Target, the HTH-type transcriptional activator HxlR from Weeksellaceae: MKKNEKKIEDCPIRRTFNVIGSKWRLLIIEIMRDEKKRYGELKRHIPDISEKVLNEELKILVKDGFLNKKSYPEVPPKVEYSLTDKGEKILPIIDSITVFAMEHMLYDDVSTPCINKEI

Starting design, a 93-residue minibinder: MTKEEVKAELKKYRKKEYGITDEQVDKIYNKVFASAEKLGVSDNKALEAFMEFMAIFADAFKANGKGKKESFEELMEDFFDEIDDMVKSRKNQ

Folding the sequences together gives this model.
């Protein structure tokens, strides 16, 4: 059958949401706004994510081209994650979400951090 | 370094620093190299995968601090599920 029959699933909004519509992916991208991170640094920024889920989300983000994963084959070995150019394009979207929430979704906790900033 | 030497060094490093057991290192080592043998992947590529998983595992242990066995067993099972894919990806470059 023709690929055009998947038009609804191809719409820009649905396509974007299928990528960033995870509870965790925007937080993971935000953590790396300014610099690369190791797995443990990401976990400490989001202490309520499980090890299994964090690993799965990182794998998806790397596969879909939002993160680079760099391995340093030395002893002790190191693995670092960083944003790709494509991943950096998500940052303005995160900024817009934050502004919207601060302006329209006040619940008396506007100071509540999205990530653990003291690491 | 040979794969045996890397394994021995990681056991010394991990045991000294984080309390990761020799058995945990052995399980990951054996899974990676058994999978690589089945797929015809070189020892060098398998060693790279082993070191990568060991780095992530050690980072997870350090981040949790106190070593929740349940959490590490789940992560180890994820590593076992992912090892064939990673080894296949390196073979299919």

The site on the target combined a proline-rich loop (Pro73 to Pro77), strand residues including Lys69, Ser71 and Val79, and a helical surface bearing Tyr39, Lys43, Glu51, Lys52, Asn55 and Lys59. The binder faced it with helices 1, 3 and 4. All structures and outcomes were computed, reflecting the predicted quality of the interface without support from experiment. Each trial was made from, and compared with, the best design up to that point, called the reference.

Trial 1 combined p.Asp78Asn and p.Glu82Tyr in helix 4. Binder Asp78 had rested against target Lys52, near the like-charged target Glu56, and binder Glu82 against target Lys59. The pair was expected to reduce affinity and was dropped. The variant could not be placed reliably on the target. Removing acids beside lysines may have been costly, but the effects of the edits could not be separated.

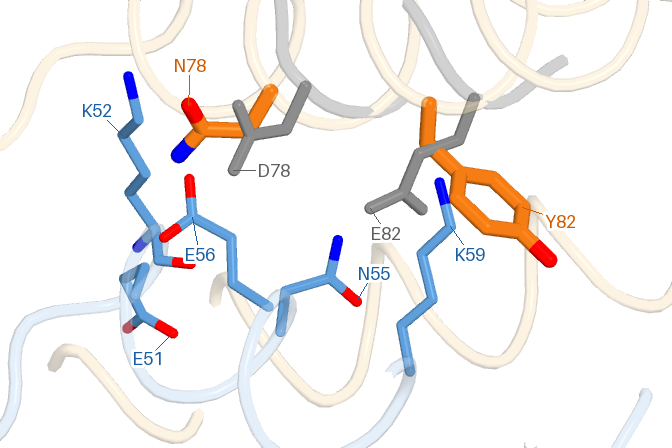
Edits p.Asp78Asn and p.Glu82Tyr overlaid on the reference pose, with old side chains in gray, new ones in orange, and target Glu51, Lys52, Asn55, Glu56 and Lys59 in blue. Each close-up shows one of several predicted models, with close polar atoms joined by dashes; only those that persist from model to model count as bonds in the text.

Trial 2 paired p.Asp78Asn with p.Ala55Gly in helix 3, where the alanine had touched target Pro77 and Lys78. This combination too was expected to reduce affinity, and it gave no dependable pose. Glycine removes a packing methyl group and tends to loosen helices, although the edit at position 78 could also have been responsible.

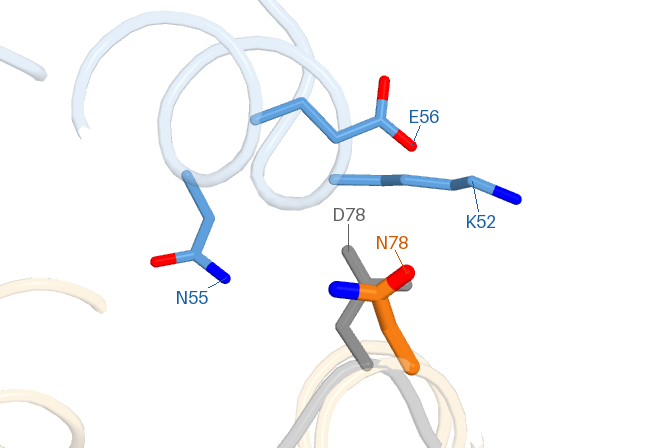
Edit p.Asp78Asn overlaid on the reference pose, beside target Lys52, Asn55 and Glu56.

In trial 3, p.Leu75His replaced a helix 4 leucine that lay against target Glu51 and Asn55. A reduction in affinity was expected. The bound arrangement was uncertain, but a rigid, polar imidazole plausibly fitted this surface less well than an aliphatic side chain.

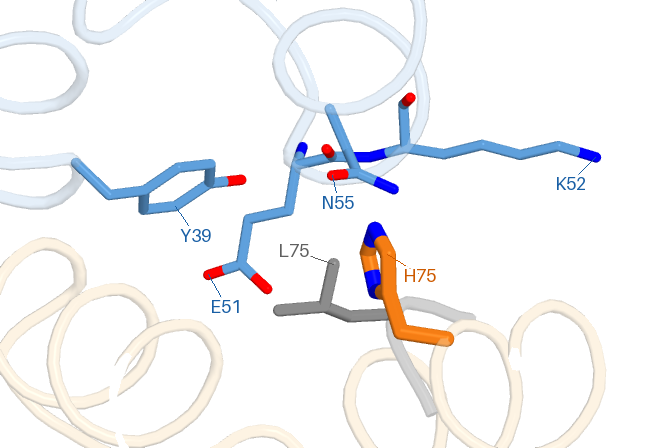
Edit p.Leu75His with target Tyr39, Glu51, Lys52 and Asn55.

Trial 4 introduced p.Glu52Lys and p.Glu82Asp. Binder Glu52, in helix 3, had formed a salt bridge with target Lys69, hydrogen-bonded to target Ser71 and touched target Val79, while binder Glu82 had met target Lys59. Together the edits were expected to reduce affinity, and new contacts could not be assigned. Repulsion between the new lysine and target Lys69 was a likely cause, though the shorter acid at position 82 may have contributed.

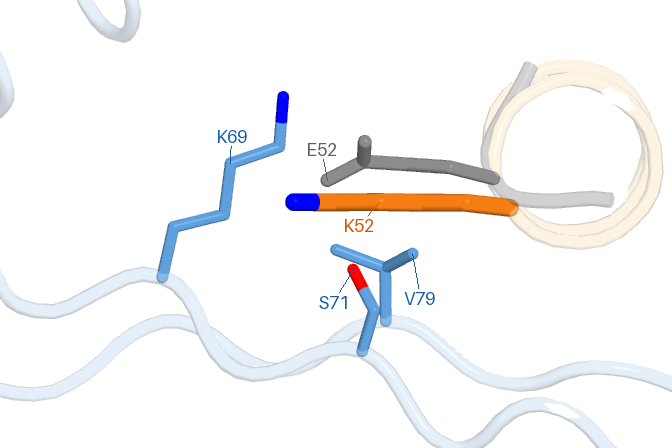
Edit p.Glu52Lys overlaid on the reference pose, near target Lys69, Ser71 and Val79.

Trial 5 made p.Ile56Asp in helix 3, where isoleucine had packed against target Tyr39 and Val79. The edit was expected to reduce affinity, so the starting design remained the reference. No reliable complex emerged. A short, charged side chain was probably costly to strip of water between these largely nonpolar neighbours.

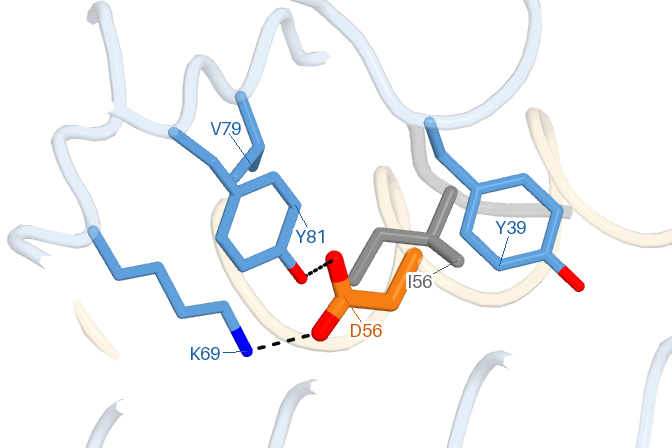
Edit p.Ile56Asp among target Tyr39, Lys69, Val79 and Tyr81.

Trial 6 joined p.Tyr13Phe in helix 1 with p.Phe80Glu in helix 4. The tyrosine had rested on target Pro76, whereas binder Phe80 had no consistent partner on the target. The pair was expected to enhance affinity, and both edits entered the reference. Binder Phe13 kept the proline contact, and position 80 still made no lasting contact. Elsewhere, binder Arg14 gained a hydrogen bond to the backbone of target Pro77, and binder Phe79 settled against target Tyr39 and Asn55. Binder Asp59 lost its packing with target Arg38, and binder Asn64 its hydrogen bond to target Glu51. The benefit may have come from a reseating of the binder, attributable to neither edit alone.

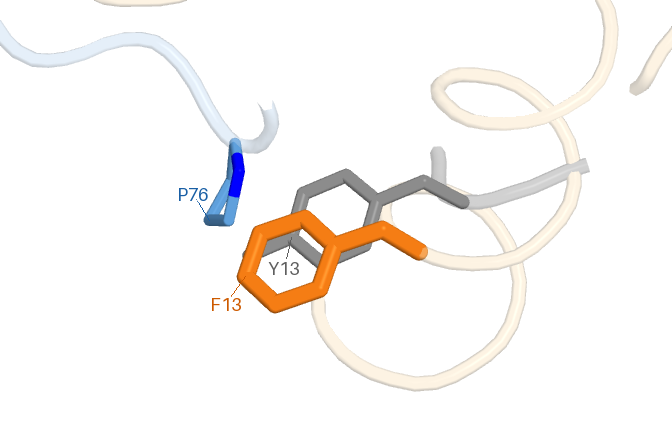
Edit p.Tyr13Phe beside target Pro76.

In trial 7, p.Ala60Tyr changed a helix 3 alanine that sat against target Tyr39. It was expected to reduce affinity greatly. The variant had no trustworthy pose, suggesting that a space suited to a methyl group could not take an aromatic ring.

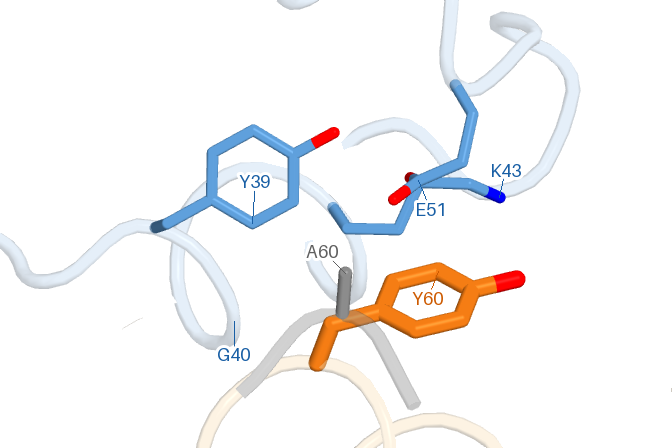
Edit p.Ala60Tyr with target Tyr39, Gly40, Lys43 and Glu51.

Trial 8 applied p.Glu70Lys to a binder loop residue that had made no stable contact with the target. This charge reversal was expected to enhance affinity greatly and was carried forward. The lysine lay against target Glu51 and formed a salt bridge with it. The same glutamate regained its hydrogen bond from binder Asn64 and gained packing from binder Phe79, although it also came near the like-charged binder Asp78. A hydrogen bond between binder Glu82 and target Asn55 was lost. A complementary charge for target Glu51 probably secured this part of the interface.

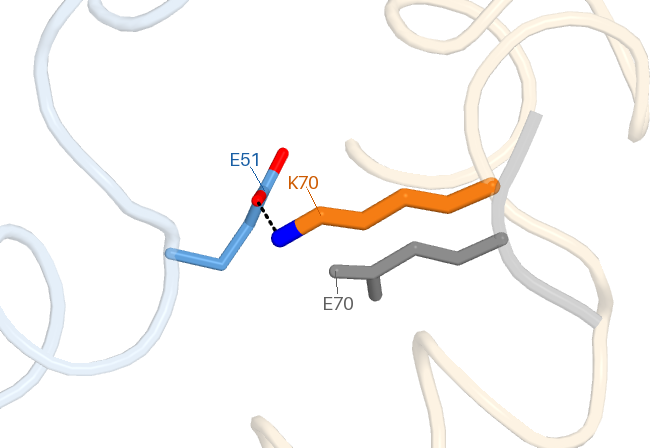
Edit p.Glu70Lys beside target Glu51.

Trial 9, p.Lys70Gln, exchanged that salt-bridging lysine for a neutral amide. The substitution was expected to reduce affinity, and lysine was retained. Glutamine only grazed target Glu51, and binder Lys69 came close to the like-charged target Lys43. This supported the inference that position 70 benefited from a positive charge, beyond the mere removal of an acid.

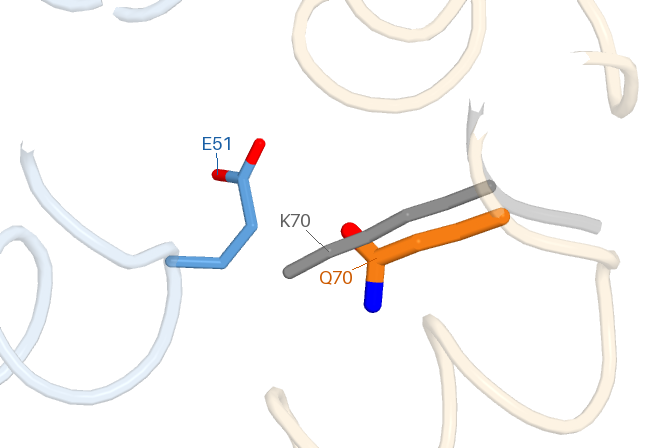
Edit p.Lys70Gln beside target Glu51.

Trial 10 made p.Phe13Val at the helix 1 contact with target Pro76. Affinity was expected to stay about the same, and the reference stood. Valine also packed against the proline, so an aromatic ring seemed unnecessary there.

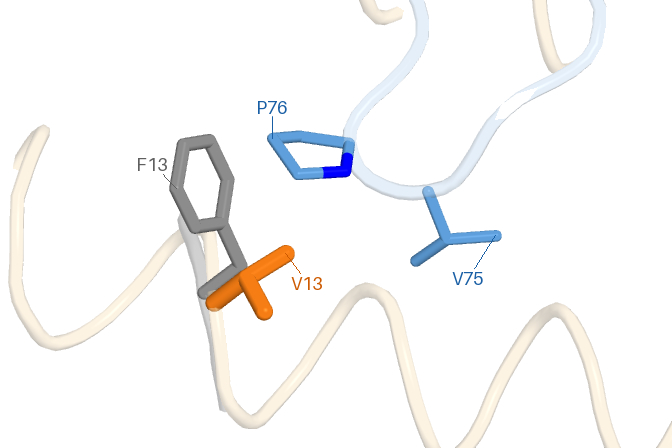
Edit p.Phe13Val near target Val75 and Pro76.

Trial 11 combined p.Glu52Ser and p.Asn64Tyr in helix 3. The glutamate had bridged to target Lys69 and hydrogen-bonded to target Ser71, and the asparagine had bonded to target Glu51. A large reduction in affinity was expected, and the binding mode was unresolved. Serine lacks the reach and charge for the salt bridge, and tyrosine may have crowded target Glu51. Either or both could have accounted for the loss.

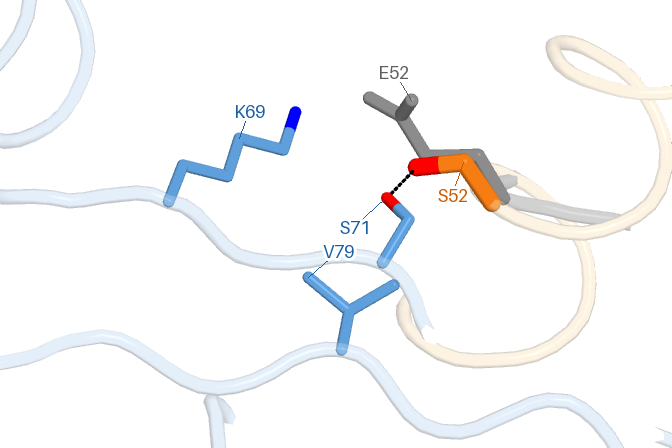
Edit p.Glu52Ser with target Lys69, Ser71 and Val79.

Trial 12 returned to the alanine facing target Tyr39, with p.Ala60Val. The edit was expected to reduce affinity sharply, and no credible pose was obtained. As both valine and tyrosine fared badly, tight space was the simplest explanation, perhaps compounded by valine's lower helix propensity.

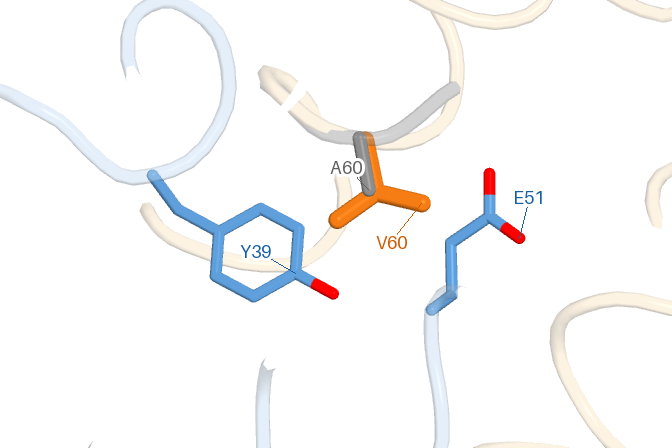
Edit p.Ala60Val near target Tyr39 and Glu51.

In trial 13, p.Phe79Pro replaced the helix 4 ring that contacted target Tyr39, Glu51 and Asn55. It was expected to reduce affinity severely. The variant could not be positioned with confidence. Proline probably both removed a broad packing surface and distorted the helix, since it cannot donate a backbone hydrogen bond.

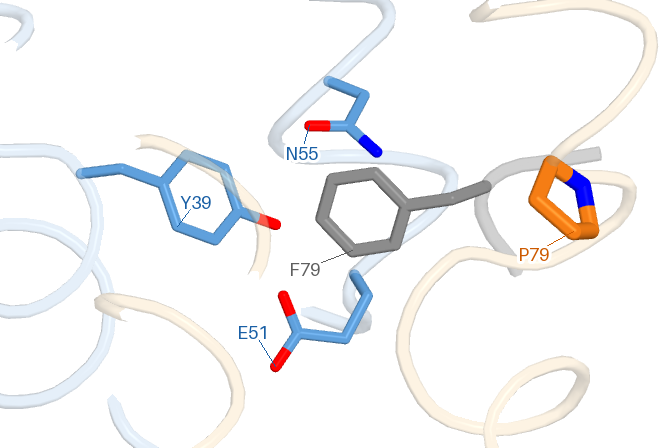
Edit p.Phe79Pro with target Tyr39, Glu51 and Asn55.

Trial 14 brought together p.Phe13Glu, at the contact with target Pro76, and p.Ile56Gln, at the contact with target Tyr39 and Val79. Little change in affinity was expected, and neither edit was kept. Binder Glu13 still lay on the proline, while binder Gln56 packed against target Tyr39 and hydrogen-bonded to target Tyr81. Binder Glu52 gained contact with target Val79 but lost its bond to target Ser71. Being longer than aspartate and uncharged, glutamine may have preserved enough packing at position 56, although opposing effects of the two edits could not be excluded.

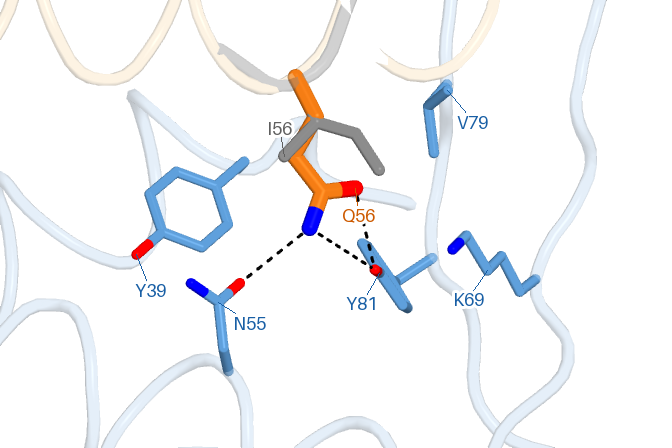
Edit p.Ile56Gln among target Tyr39, Asn55, Lys69, Val79 and Tyr81.

Trial 15 made p.Asp59Ser in helix 3, where the aspartate had formed a salt bridge with target Arg38. This was expected to reduce affinity. Serine hydrogen-bonded to the backbone of target Gly40, but the bridge between binder Lys70 and target Glu51 also disappeared. The new bond apparently did not make up for the lost charge pairing.

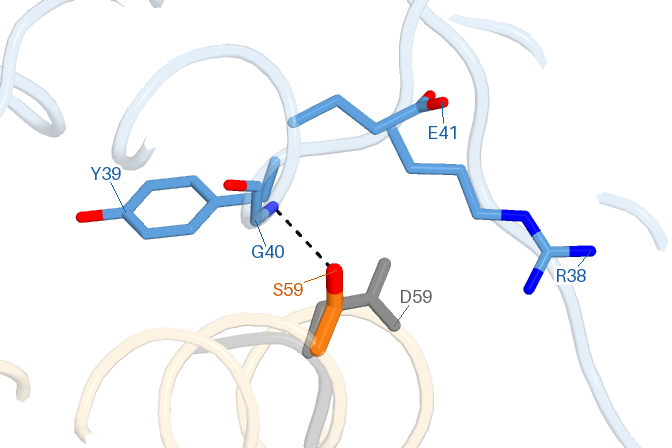
Edit p.Asp59Ser beside target Arg38, Tyr39, Gly40 and Glu41.

Trial 16 coupled p.Ala63Tyr in helix 3 with p.Phe79Gln in helix 4. The alanine had touched target Lys43, and the phenylalanine target Tyr39, Glu51 and Asn55. Reduced affinity was expected for the pair. Binder Tyr63 reached target Lys43 and Arg44, and binder Gln79 hydrogen-bonded to target Tyr39 and Asn55. Polar bonds may have been a poor exchange for aromatic packing, but the added bulk at position 63 was not tested separately.

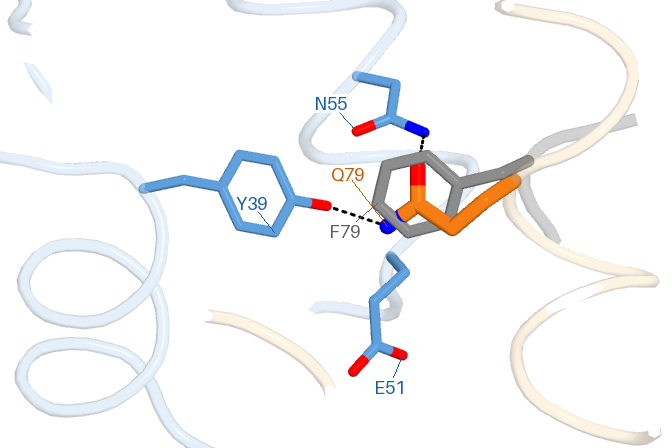
Edit p.Phe79Gln with target Tyr39, Glu51 and Asn55.

In trial 17, p.Arg14Tyr replaced the helix 1 arginine that hydrogen-bonded to the backbone of target Pro77. The edit was expected to enhance affinity, and the variant became the reference. Tyrosine packed against that same proline, while binder Glu52 lost its hydrogen bond to target Ser71. Aromatic rings pair well with proline rings, and this contact was plausibly worth more than a bond from a flexible arginine.

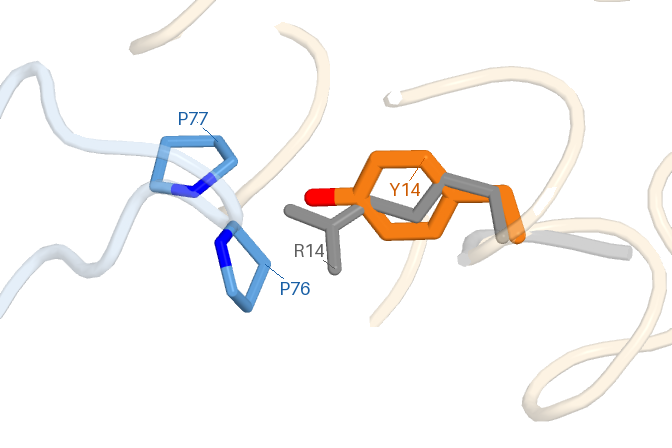
Edit p.Arg14Tyr near target Pro76 and Pro77.

Trial 18 made p.Arg90Asn near the end of helix 4, where arginine had only brushed target Ser71. Affinity was expected to be essentially unchanged, and the edit was not adopted. Asparagine made no persistent contact, and binder Glu52 lost its packing against target Lys69. Position 90 appeared to be peripheral.

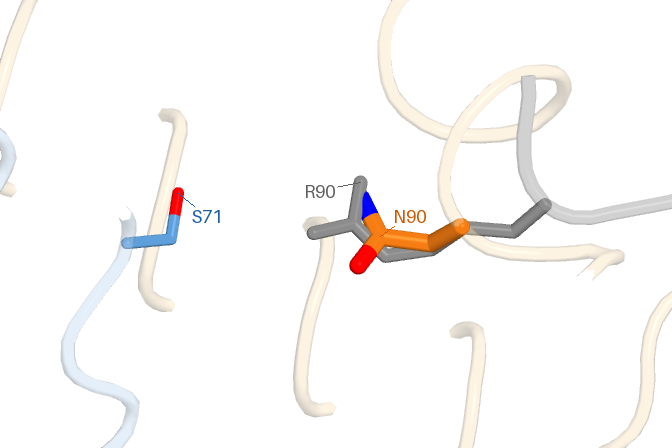
Edit p.Arg90Asn near target Ser71.

Trial 19 introduced p.Phe61Tyr at a helix 3 position without regular target contact. No appreciable change in affinity was expected, so phenylalanine stayed. Tyrosine likewise did not engage the target, which probably explained why the added hydroxyl mattered little.

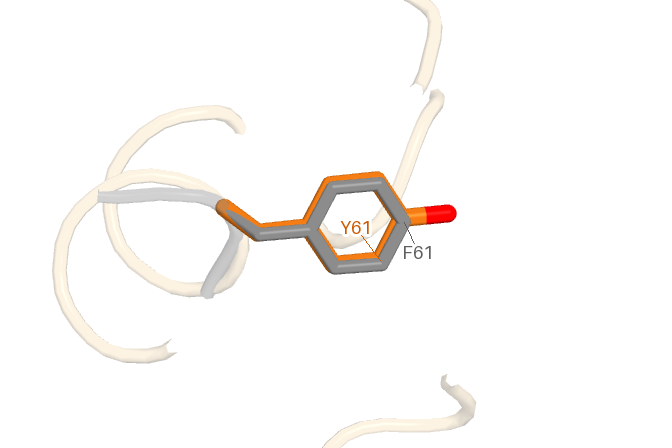
Edit p.Phe61Tyr, with no target residue close enough to be drawn.

The best design overall came from trial 17 and carried p.Tyr13Phe, p.Arg14Tyr, p.Glu70Lys and p.Phe80Glu. Together these edits were expected to enhance affinity greatly over the start, and the interface was predicted with confidence.

Final design: MTKEEVKAELKKFYKKEYGITDEQVDKIYNKVFASAEKLGVSDNKALEAFMEFMAIFADAFKANGKGKKKSFEELMEDFEDEIDDMVKSRKNQ

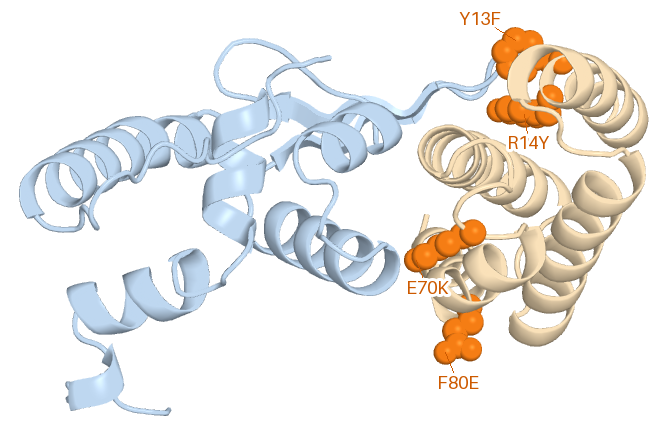
The whole final complex, with the target in pale blue, the binder in pale orange and side chains that differ from the start as orange spheres.

The predictions favored a binder that covered the target's proline-rich loop and Tyr39 with closely fitting side chains. Binder Leu10, Phe13, Tyr14, Met51 and Ala55 covered the loop, with tyrosine preferred to arginine at position 14 and considerable freedom at position 13. Around target Tyr39, the preferred binder residues were a small alanine at 60, an uncharged packing residue at 56 (isoleucine, with glutamine tolerated in a paired edit) and phenylalanine at 79. Nearby, leucine was favored over histidine at 75.

Around this core, the predictions favored complementary charge, most clearly a binder lysine at 70 for target Glu51, which also accepted a hydrogen bond from binder Asn64. Aspartate was preferred to serine at binder position 59, although the final model showed it against target Tyr39 and Gly40 without the earlier bridge to target Arg38. Binder Glu52 paired with target Lys69, binder Glu80 with target Lys52, and binder Glu82 and Asp85 with target Lys59, but none of these acids was edited alone. The changes to avoid, on the computed evidence, were added bulk at binder position 60, aspartate at 56, proline at 79, loss of the positive charge at 70 and, less certainly, removal of the acids facing the target's lysines.